A surface that mixes charged and hydrophobic side chains poses a double problem: a binder must cover the nonpolar parts while compensating for any charge it takes out of water. The site studied here, on a bacterial carboxymuconolactone decarboxylase-like domain-containing protein, presented such a mixture across helices and loops.

The target sequence was: MKQTDEEKLKRSRAFLQKLKEARGGKIMDSHRTMGNDPSLVKMFLEQYVNCNKKDVQIPRKYRELIVMAIGMATGTETTMKVHSRLALENGATLDEIFEVIRIIFFTCGVTKLLPILETLDMFEPIDEN

The starting binder, an antibody Fv, was: VH: QVQLLESGAVLARPGTSVKISCKASGFTYTGLTIHWVKQRPGQGLEWIGGNKPKYGKIMYDPKFQGRVTITADTSTSTVFMELSSLRSEDTAVYYCARALMLEIDYWGQGTLVTVSS VL: DIQMTQSPSSLSASVGDRVTITCKASQDIKNDLSWYQQKPEKAPKSLIYYADNLEDGVPSRFSGSGSGTDYTLTISSLQPEDFATYYCLQSKGKVYTFGGGTKVEIK

A model of the two together, with the target as the first chain:
């Protein structure tokens, strides 16, 4: 199904262009799908700017660790993999990643801990011997 | 600036061995692995082997069975691939590639190995 | 081992065309799929990781999609610099597997 109202399409294209500019020229197919509803893409654009551009205080490394933790808590494998990678690219260390994992264990329990360790495959196991 | 610098082109005879080096520089973060990829002239990419930390050892494609050894010297940030018992079908460009969380993101320039009698 | 079937093996297209390339895995690879561009006599260049995440510096006309066994690379409006060979790579298995490649040629 696709939006067919030309006035709605015109609004959506304008918002998608602004979103593309705010994202450094990158736009995803999920953003294009939002374009079937100009109200949704407008709200997404405003929230994106408010979250990622407006009055940003937290350095990139820690923002990525926060989103990684959200992925861990929700059990979203793609989110935890992508944002673990982005955290590492922005200088996160093994100790910092495991500090987040300990916070998830304390707050969310072993049911969230074990799937994290199975999903993130950059950790080498330690031999008990 | 991230760089993977491979050793120079090699001309070798069948039945001998070749050892290719890959020197990594310009990256300081963890979660990195090095992989080796073969490309015969006019052909596609073939994965040879690389580290997957979960298994605690280097994994190899079975088609290179016993002929390939990947080693590292962490003091010089250099990874090596040695291919033994060379055959004419081993004539190819050999790439080293860096992976972050096991997804390749940077490539060396490639090393041409020519095997001829 | 996980087999990767990439299609088409080649295609001809004009500047401005929408191009779609597919990779099919022999089993669920849980979005552990990446895309690479290679121009003649050059090393491959990374485009997309974890199925749909663009590497830095990659133009937004490139997009990835799919899940499970079926994955797609799309170029929304082909540019002159996009004529190259494209490869997918699965990183789920112990042994990594490239797709056979797709050569995109000018028509």

All structures and binding outcomes were computed predictions, not measurements. Below, H: and L: mark the heavy and light chains, unprefixed residues belong to the target, and numbering runs sequentially along each chain. A script made replacements in the incumbent, the best design so far, and each variant was compared with it.

The first variant carried H:p.Leu100Val in CDR-H3, where leucine lay against Arg85, Leu88 and Glu89 and made a backbone hydrogen bond to Arg85. What the replacement did, in essence, was leave predicted binding as it was. Valine kept only the packing on Arg85, suggesting that leucine's longer reach contributed little. The starting design remained the incumbent.

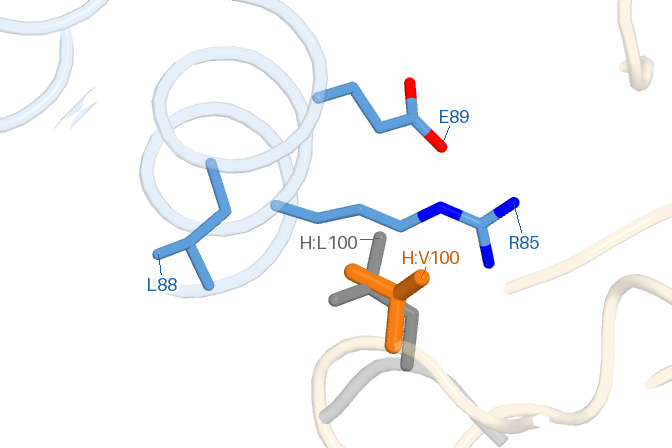
H:p.Leu100Val, with the old side chain in gray, the new one in orange, and target residues Arg85, Leu88 and Glu89 in blue. Each close-up shows one of several predicted models, with close polar atoms joined by dashes; the description keeps to bonds found in a majority of the models.

Next door, H:p.Met101Val replaced a methionine that touched Ser84, Arg85, Leu88 and Met122. In predicted binding, this variant was about unchanged, and it was not kept. Valine rested on Asp121 and Met122, while H:Lys54 gained a salt bridge to Asp121 and a hydrogen bond to the Glu118 backbone. These may have offset packing lost at Leu88 and Glu124.

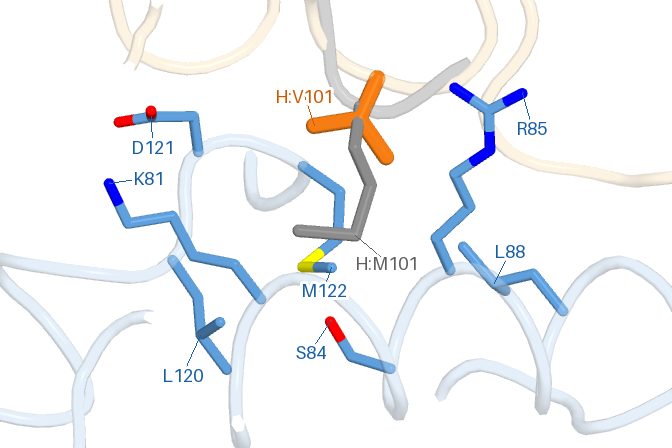
H:p.Met101Val among Ser84, Arg85, Leu88, Asp121 and Met122.

In CDR-H1, H:p.Tyr29Asn removed a ring that leaned on Leu88 and Glu89. Had the binder adopted it, the expected result would have been no real change in binding. Asparagine hydrogen-bonded to the Leu88 backbone, apparently a fair exchange for the packing, and the incumbent stood.

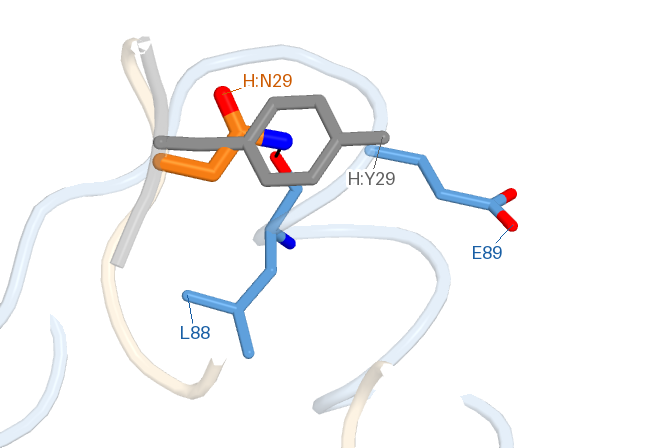
H:p.Tyr29Asn beside Leu88 and Glu89.

H:p.Pro53Ala and H:p.Glu103Asp came together. The CDR-H2 proline sat against Met122 and Glu124, whereas the CDR-H3 glutamate only grazed Arg85. What the pair did was reduce predicted binding, and it was discarded. No reliable bound arrangement emerged, so the loss could not be traced to a contact or to either replacement.

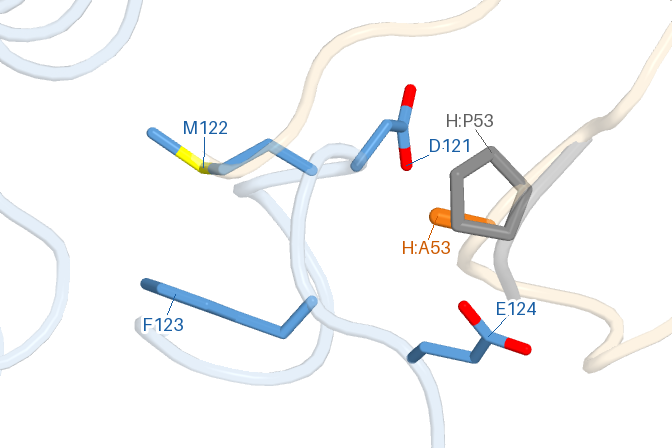
H:p.Pro53Ala with Asp121, Met122, Phe123 and Glu124.

H:p.Glu103Gln then changed the same glutamate alone, at the fringe of Arg85. In modelled binding, the variant was improved, and it became the incumbent. Glutamine also barely reached Arg85, so the contacts did not explain the gain. Removing a negative charge may have eased desolvation or repulsion among the interface's acidic groups, relief that aspartate could not have offered.

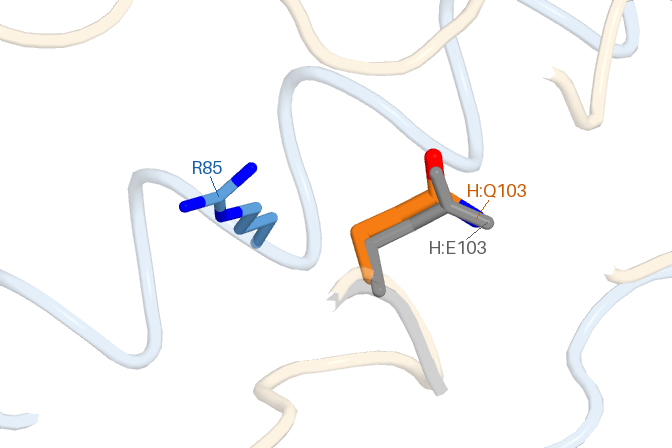
H:p.Glu103Gln near Arg85.

The next variant combined H:p.Tyr29Phe with L:p.Tyr49Val. The heavy-chain tyrosine contacted Leu88 and Glu89, and the light-chain one, a framework residue, lay against Arg85. Taking on both would have meant a predicted loss of binding, so neither was kept. Phenylalanine scarcely reached Leu88, while valine still met Arg85. Since H:Tyr29 had tolerated asparagine, suspicion fell on the loss of the light-chain ring, a natural partner for arginine, though neither change was isolated.

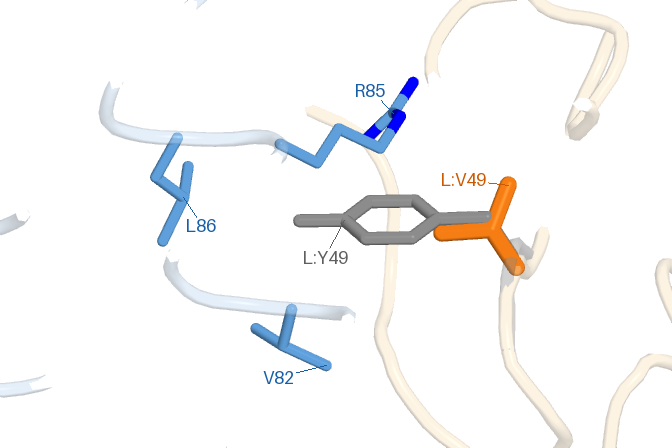
L:p.Tyr49Val with Val82, Arg85 and Leu86.

H:p.Thr30Pro altered a CDR-H1 threonine in faint contact with Leu88, Ala92 and Leu94. Its effect was to leave computed binding much as it was, and the incumbent stayed. Proline settled against Leu88, but the salt bridge from H:Asp105 to Arg85 disappeared, perhaps cancelling any benefit.

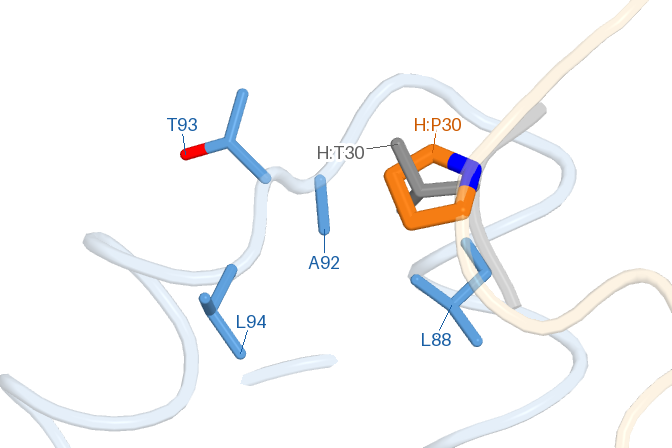
H:p.Thr30Pro beside Leu88, Ala92, Thr93 and Leu94.

In CDR-L2, L:p.Tyr50Val was paired with L:p.Asp52Asn. The tyrosine covered Lys81 and Val82, and the aspartate brushed Met28. As for predicted binding, the variant was essentially unchanged and was not retained. Both new residues preserved those contacts; L:Asn31 gained a hydrogen bond to Thr78, and H:Asp105 lost its bridge to Arg85. A smaller nonpolar side chain thus seemed adequate against Lys81 and Val82.

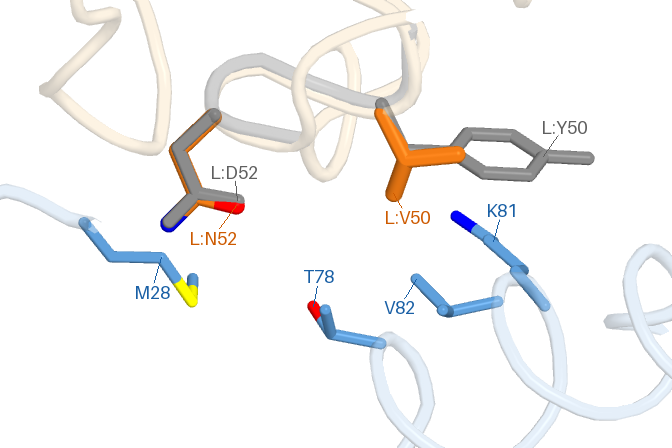
L:p.Tyr50Val and L:p.Asp52Asn with Met28, Thr78, Lys81 and Val82.

H:p.Met101Thr returned to the CDR-H3 methionine lodged among Ser84, Arg85, Leu88 and Met122. Adopting it would have brought no appreciable change in predicted binding, and methionine stayed. Threonine held on to Arg85 and Met122, while H:Tyr29 slipped off Leu88 and light-chain hydrogen bonds to Asp29 and Arg32 lapsed. As with valine, the position appeared not to need methionine's length.

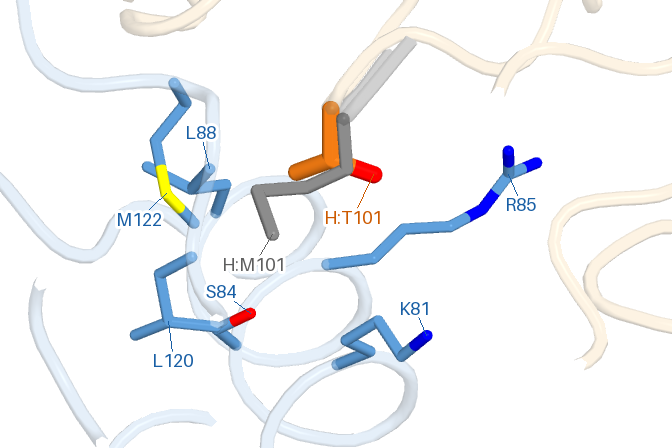
H:p.Met101Thr among Ser84, Arg85, Leu88 and Met122.

L:p.Asp52Ala was tried with L:p.Tyr96Trp. The CDR-L2 aspartate lay at the edge of Met28, and the CDR-L3 tyrosine had no persistent target contact. What these replacements did was strengthen predicted binding, and both entered the incumbent. Neither made new target contacts. Instead, H:Thr30 packed against Leu88 and the H:Leu100 backbone recovered its hydrogen bond to Arg85, although the H:Asp105 bridge was lost. The benefit may have been indirect, through removal of a charge or a shift in how the loops were supported, and could not be assigned to either replacement.

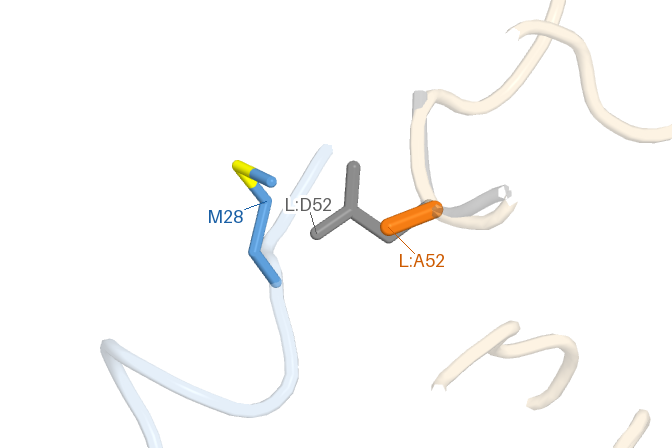
L:p.Asp52Ala near Met28.

L:p.Tyr50Pro revisited the CDR-L2 ring lying over Lys81 and Val82. In computed binding, this variant was severely impaired, and it was rejected. The model could not place the binder with confidence. Because valine had been tolerated here, the likelier cause was proline's constrained backbone and missing amide hydrogen, rather than loss of the ring.

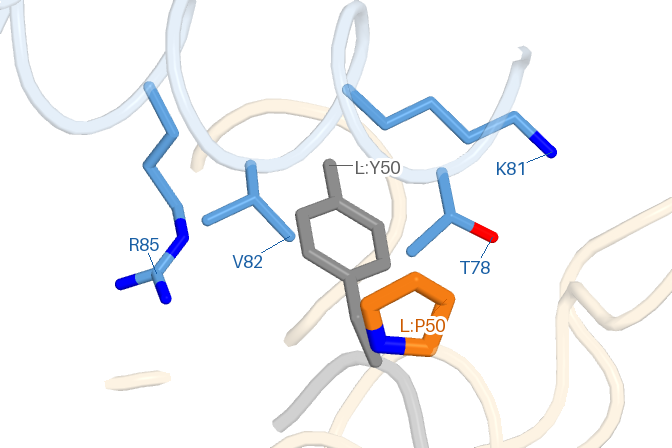
L:p.Tyr50Pro with Thr78, Lys81, Val82 and Arg85.

In CDR-L1, L:p.Asp32Gly removed a carboxylate that formed a salt bridge with Lys81 while lying near the like-charged Asp121. Had it been accepted, the result would have been a large predicted loss of binding. Glycine made no lasting contact, and the backbone hydrogen bond from L:Lys30 to Lys81 also vanished, as did contacts with Leu88 and Lys20. New packing of H:Met101 on Lys81 and a restored H:Asp105 bridge did not compensate. Lys81 probably needed its countercharge, although glycine may also have loosened the loop.

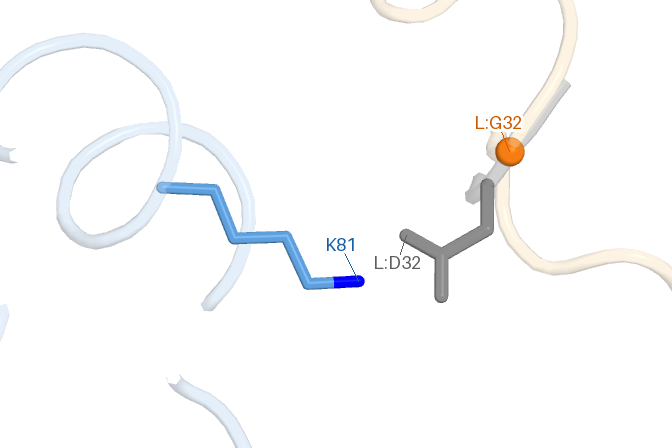
L:p.Asp32Gly beside Lys81.

Another variant joined H:p.Leu100Met to L:p.Leu54Tyr. The heavy-chain leucine engaged Arg85, Leu88 and Glu89, while the CDR-L2 leucine hardly reached Lys26. What the combination did was weaken predicted binding, and it was set aside. Methionine lost the Glu89 contact and the backbone hydrogen bond to Arg85. Tyrosine packed against Lys26, which gained a backbone hydrogen bond with L:Val58 but lost its salt bridge to L:Asp56. With both regions rearranged, the cause remained ambiguous.

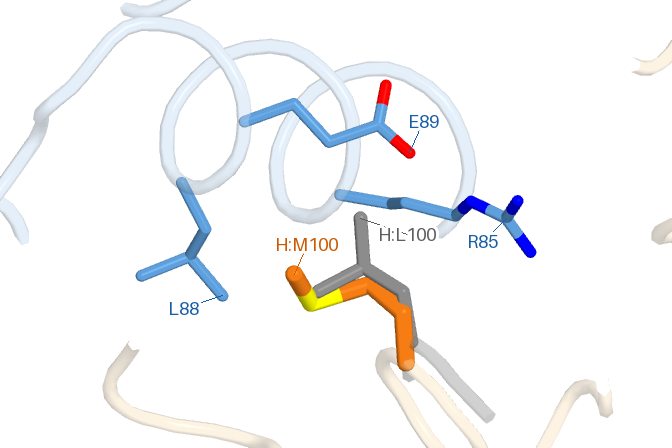
H:p.Leu100Met with Arg85, Leu88 and Glu89.

L:p.Leu54Trp changed only that CDR-L2 leucine on the margin of Lys26. In predicted binding, the variant was improved, and it became the incumbent. Tryptophan spanned Lys26 and Met28, L:Val58 made its backbone hydrogen bond to Lys26, L:Ser60 met Gly25, and H:Tyr29 bonded to the Glu89 backbone. The broad indole plausibly covered enough nonpolar surface to outweigh the lost L:Asp56 salt bridge and L:Ser60 hydrogen bonds. The preceding variant might therefore have suffered from its methionine, or from tyrosine's failure to pack against Met28.

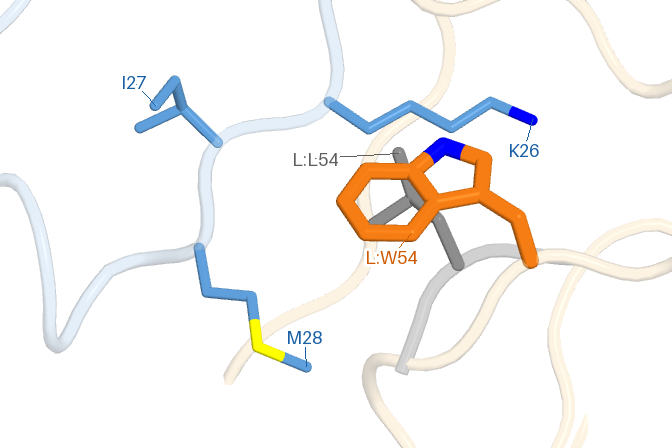
L:p.Leu54Trp beside Lys26, Ile27 and Met28.

H:p.Lys54Leu was combined with L:p.Tyr49Ile. The CDR-H2 lysine skirted Glu118, Asp121, Phe123 and Pro125, and the framework tyrosine rested on Arg85. Accepting the pair would have caused a steep fall in modelled binding, so the incumbent held. Leucine gained packing and a backbone hydrogen bond with Asp121, and isoleucine still touched Arg85. However, backbone hydrogen bonds from H:Gln103 to Arg85 and from L:Lys30 to Lys81 were lost, and L:Lys92 approached the like-charged Lys81. Losing the ring was again a plausible cause, but so was removing a lysine near acidic residues.

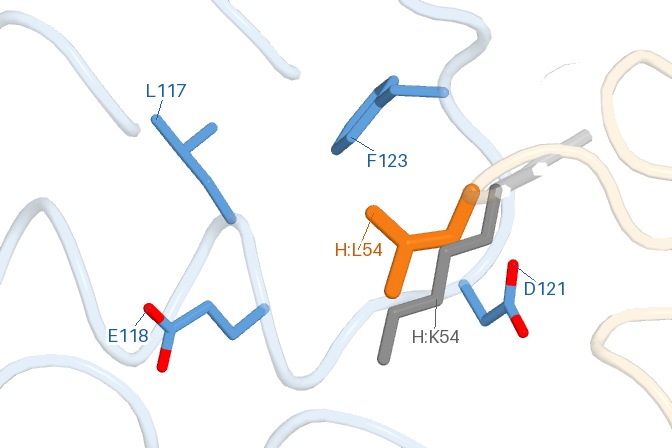
H:p.Lys54Leu with Leu117, Glu118, Asp121 and Phe123.

L:p.Tyr49Arg replaced the same tyrosine against Arg85, this time alone. What it did was sharply reduce predicted binding, and it was not kept. The new arginine still packed on Arg85, bringing positive charges together. L:Glu55 lost its salt bridge to Arg85, although H:Asp105 regained one, and heavy-chain contacts with Ser84 and the Glu89 backbone lapsed. Repulsion probably compounded the loss of an aromatic partner.

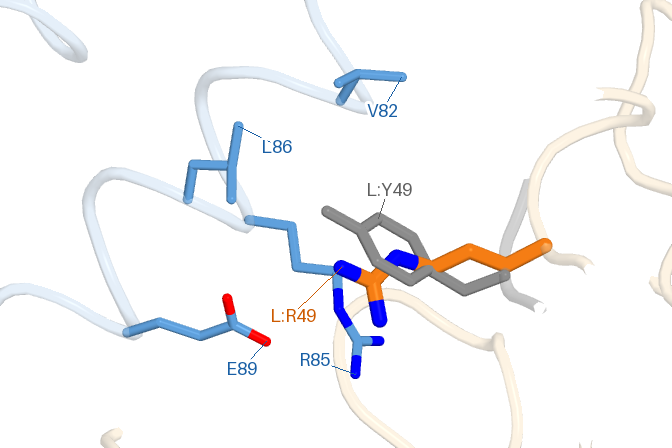
L:p.Tyr49Arg with Val82, Arg85, Leu86 and Glu89.

The best design overall carried H:p.Glu103Gln, L:p.Asp52Ala, L:p.Leu54Trp and L:p.Tyr96Trp. It was predicted to bind far better than the starting antibody, with a confidently modelled interface.

Its sequence was: VH: QVQLLESGAVLARPGTSVKISCKASGFTYTGLTIHWVKQRPGQGLEWIGGNKPKYGKIMYDPKFQGRVTITADTSTSTVFMELSSLRSEDTAVYYCARALMLQIDYWGQGTLVTVSS VL: DIQMTQSPSSLSASVGDRVTITCKASQDIKNDLSWYQQKPEKAPKSLIYYAANWEDGVPSRFSGSGSGTDYTLTISSLQPEDFATYYCLQSKGKVWTFGGGTKVEIK

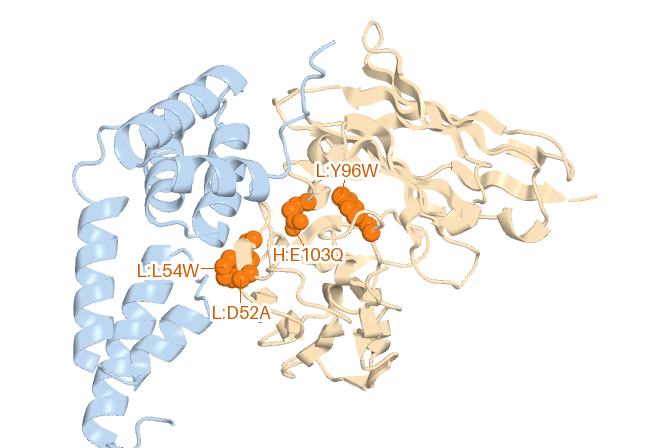
The whole final complex, with the target in pale blue, the binder in pale orange, and side chains that differ from the start as orange spheres.

The predictions favored a binder centered on the helical stretch from Lys81 to Glu89. Lys81 was best met by a carboxylate at L:32, and Arg85 by tyrosine at L:49, accompanied by a salt bridge from L:Glu55 and hydrogen bonds from the CDR-H3 backbone. The H:Asp105 bridge appeared dispensable. Surrounding packing came from H:Tyr29, H:Leu100, H:Met101 and L:Tyr50, each of which accepted some smaller side chain without predicted gain.

Beyond that helix, the predictions favored tryptophan at L:54 across Lys26 and Met28. They also preferred a neutral amide at H:103 and, as a pair, alanine at L:52 with tryptophan at L:96. They argued against a positive charge at L:49, proline at L:50 and glycine at L:32, and less certainly against aliphatic residues at L:49, which were tested only alongside other replacements.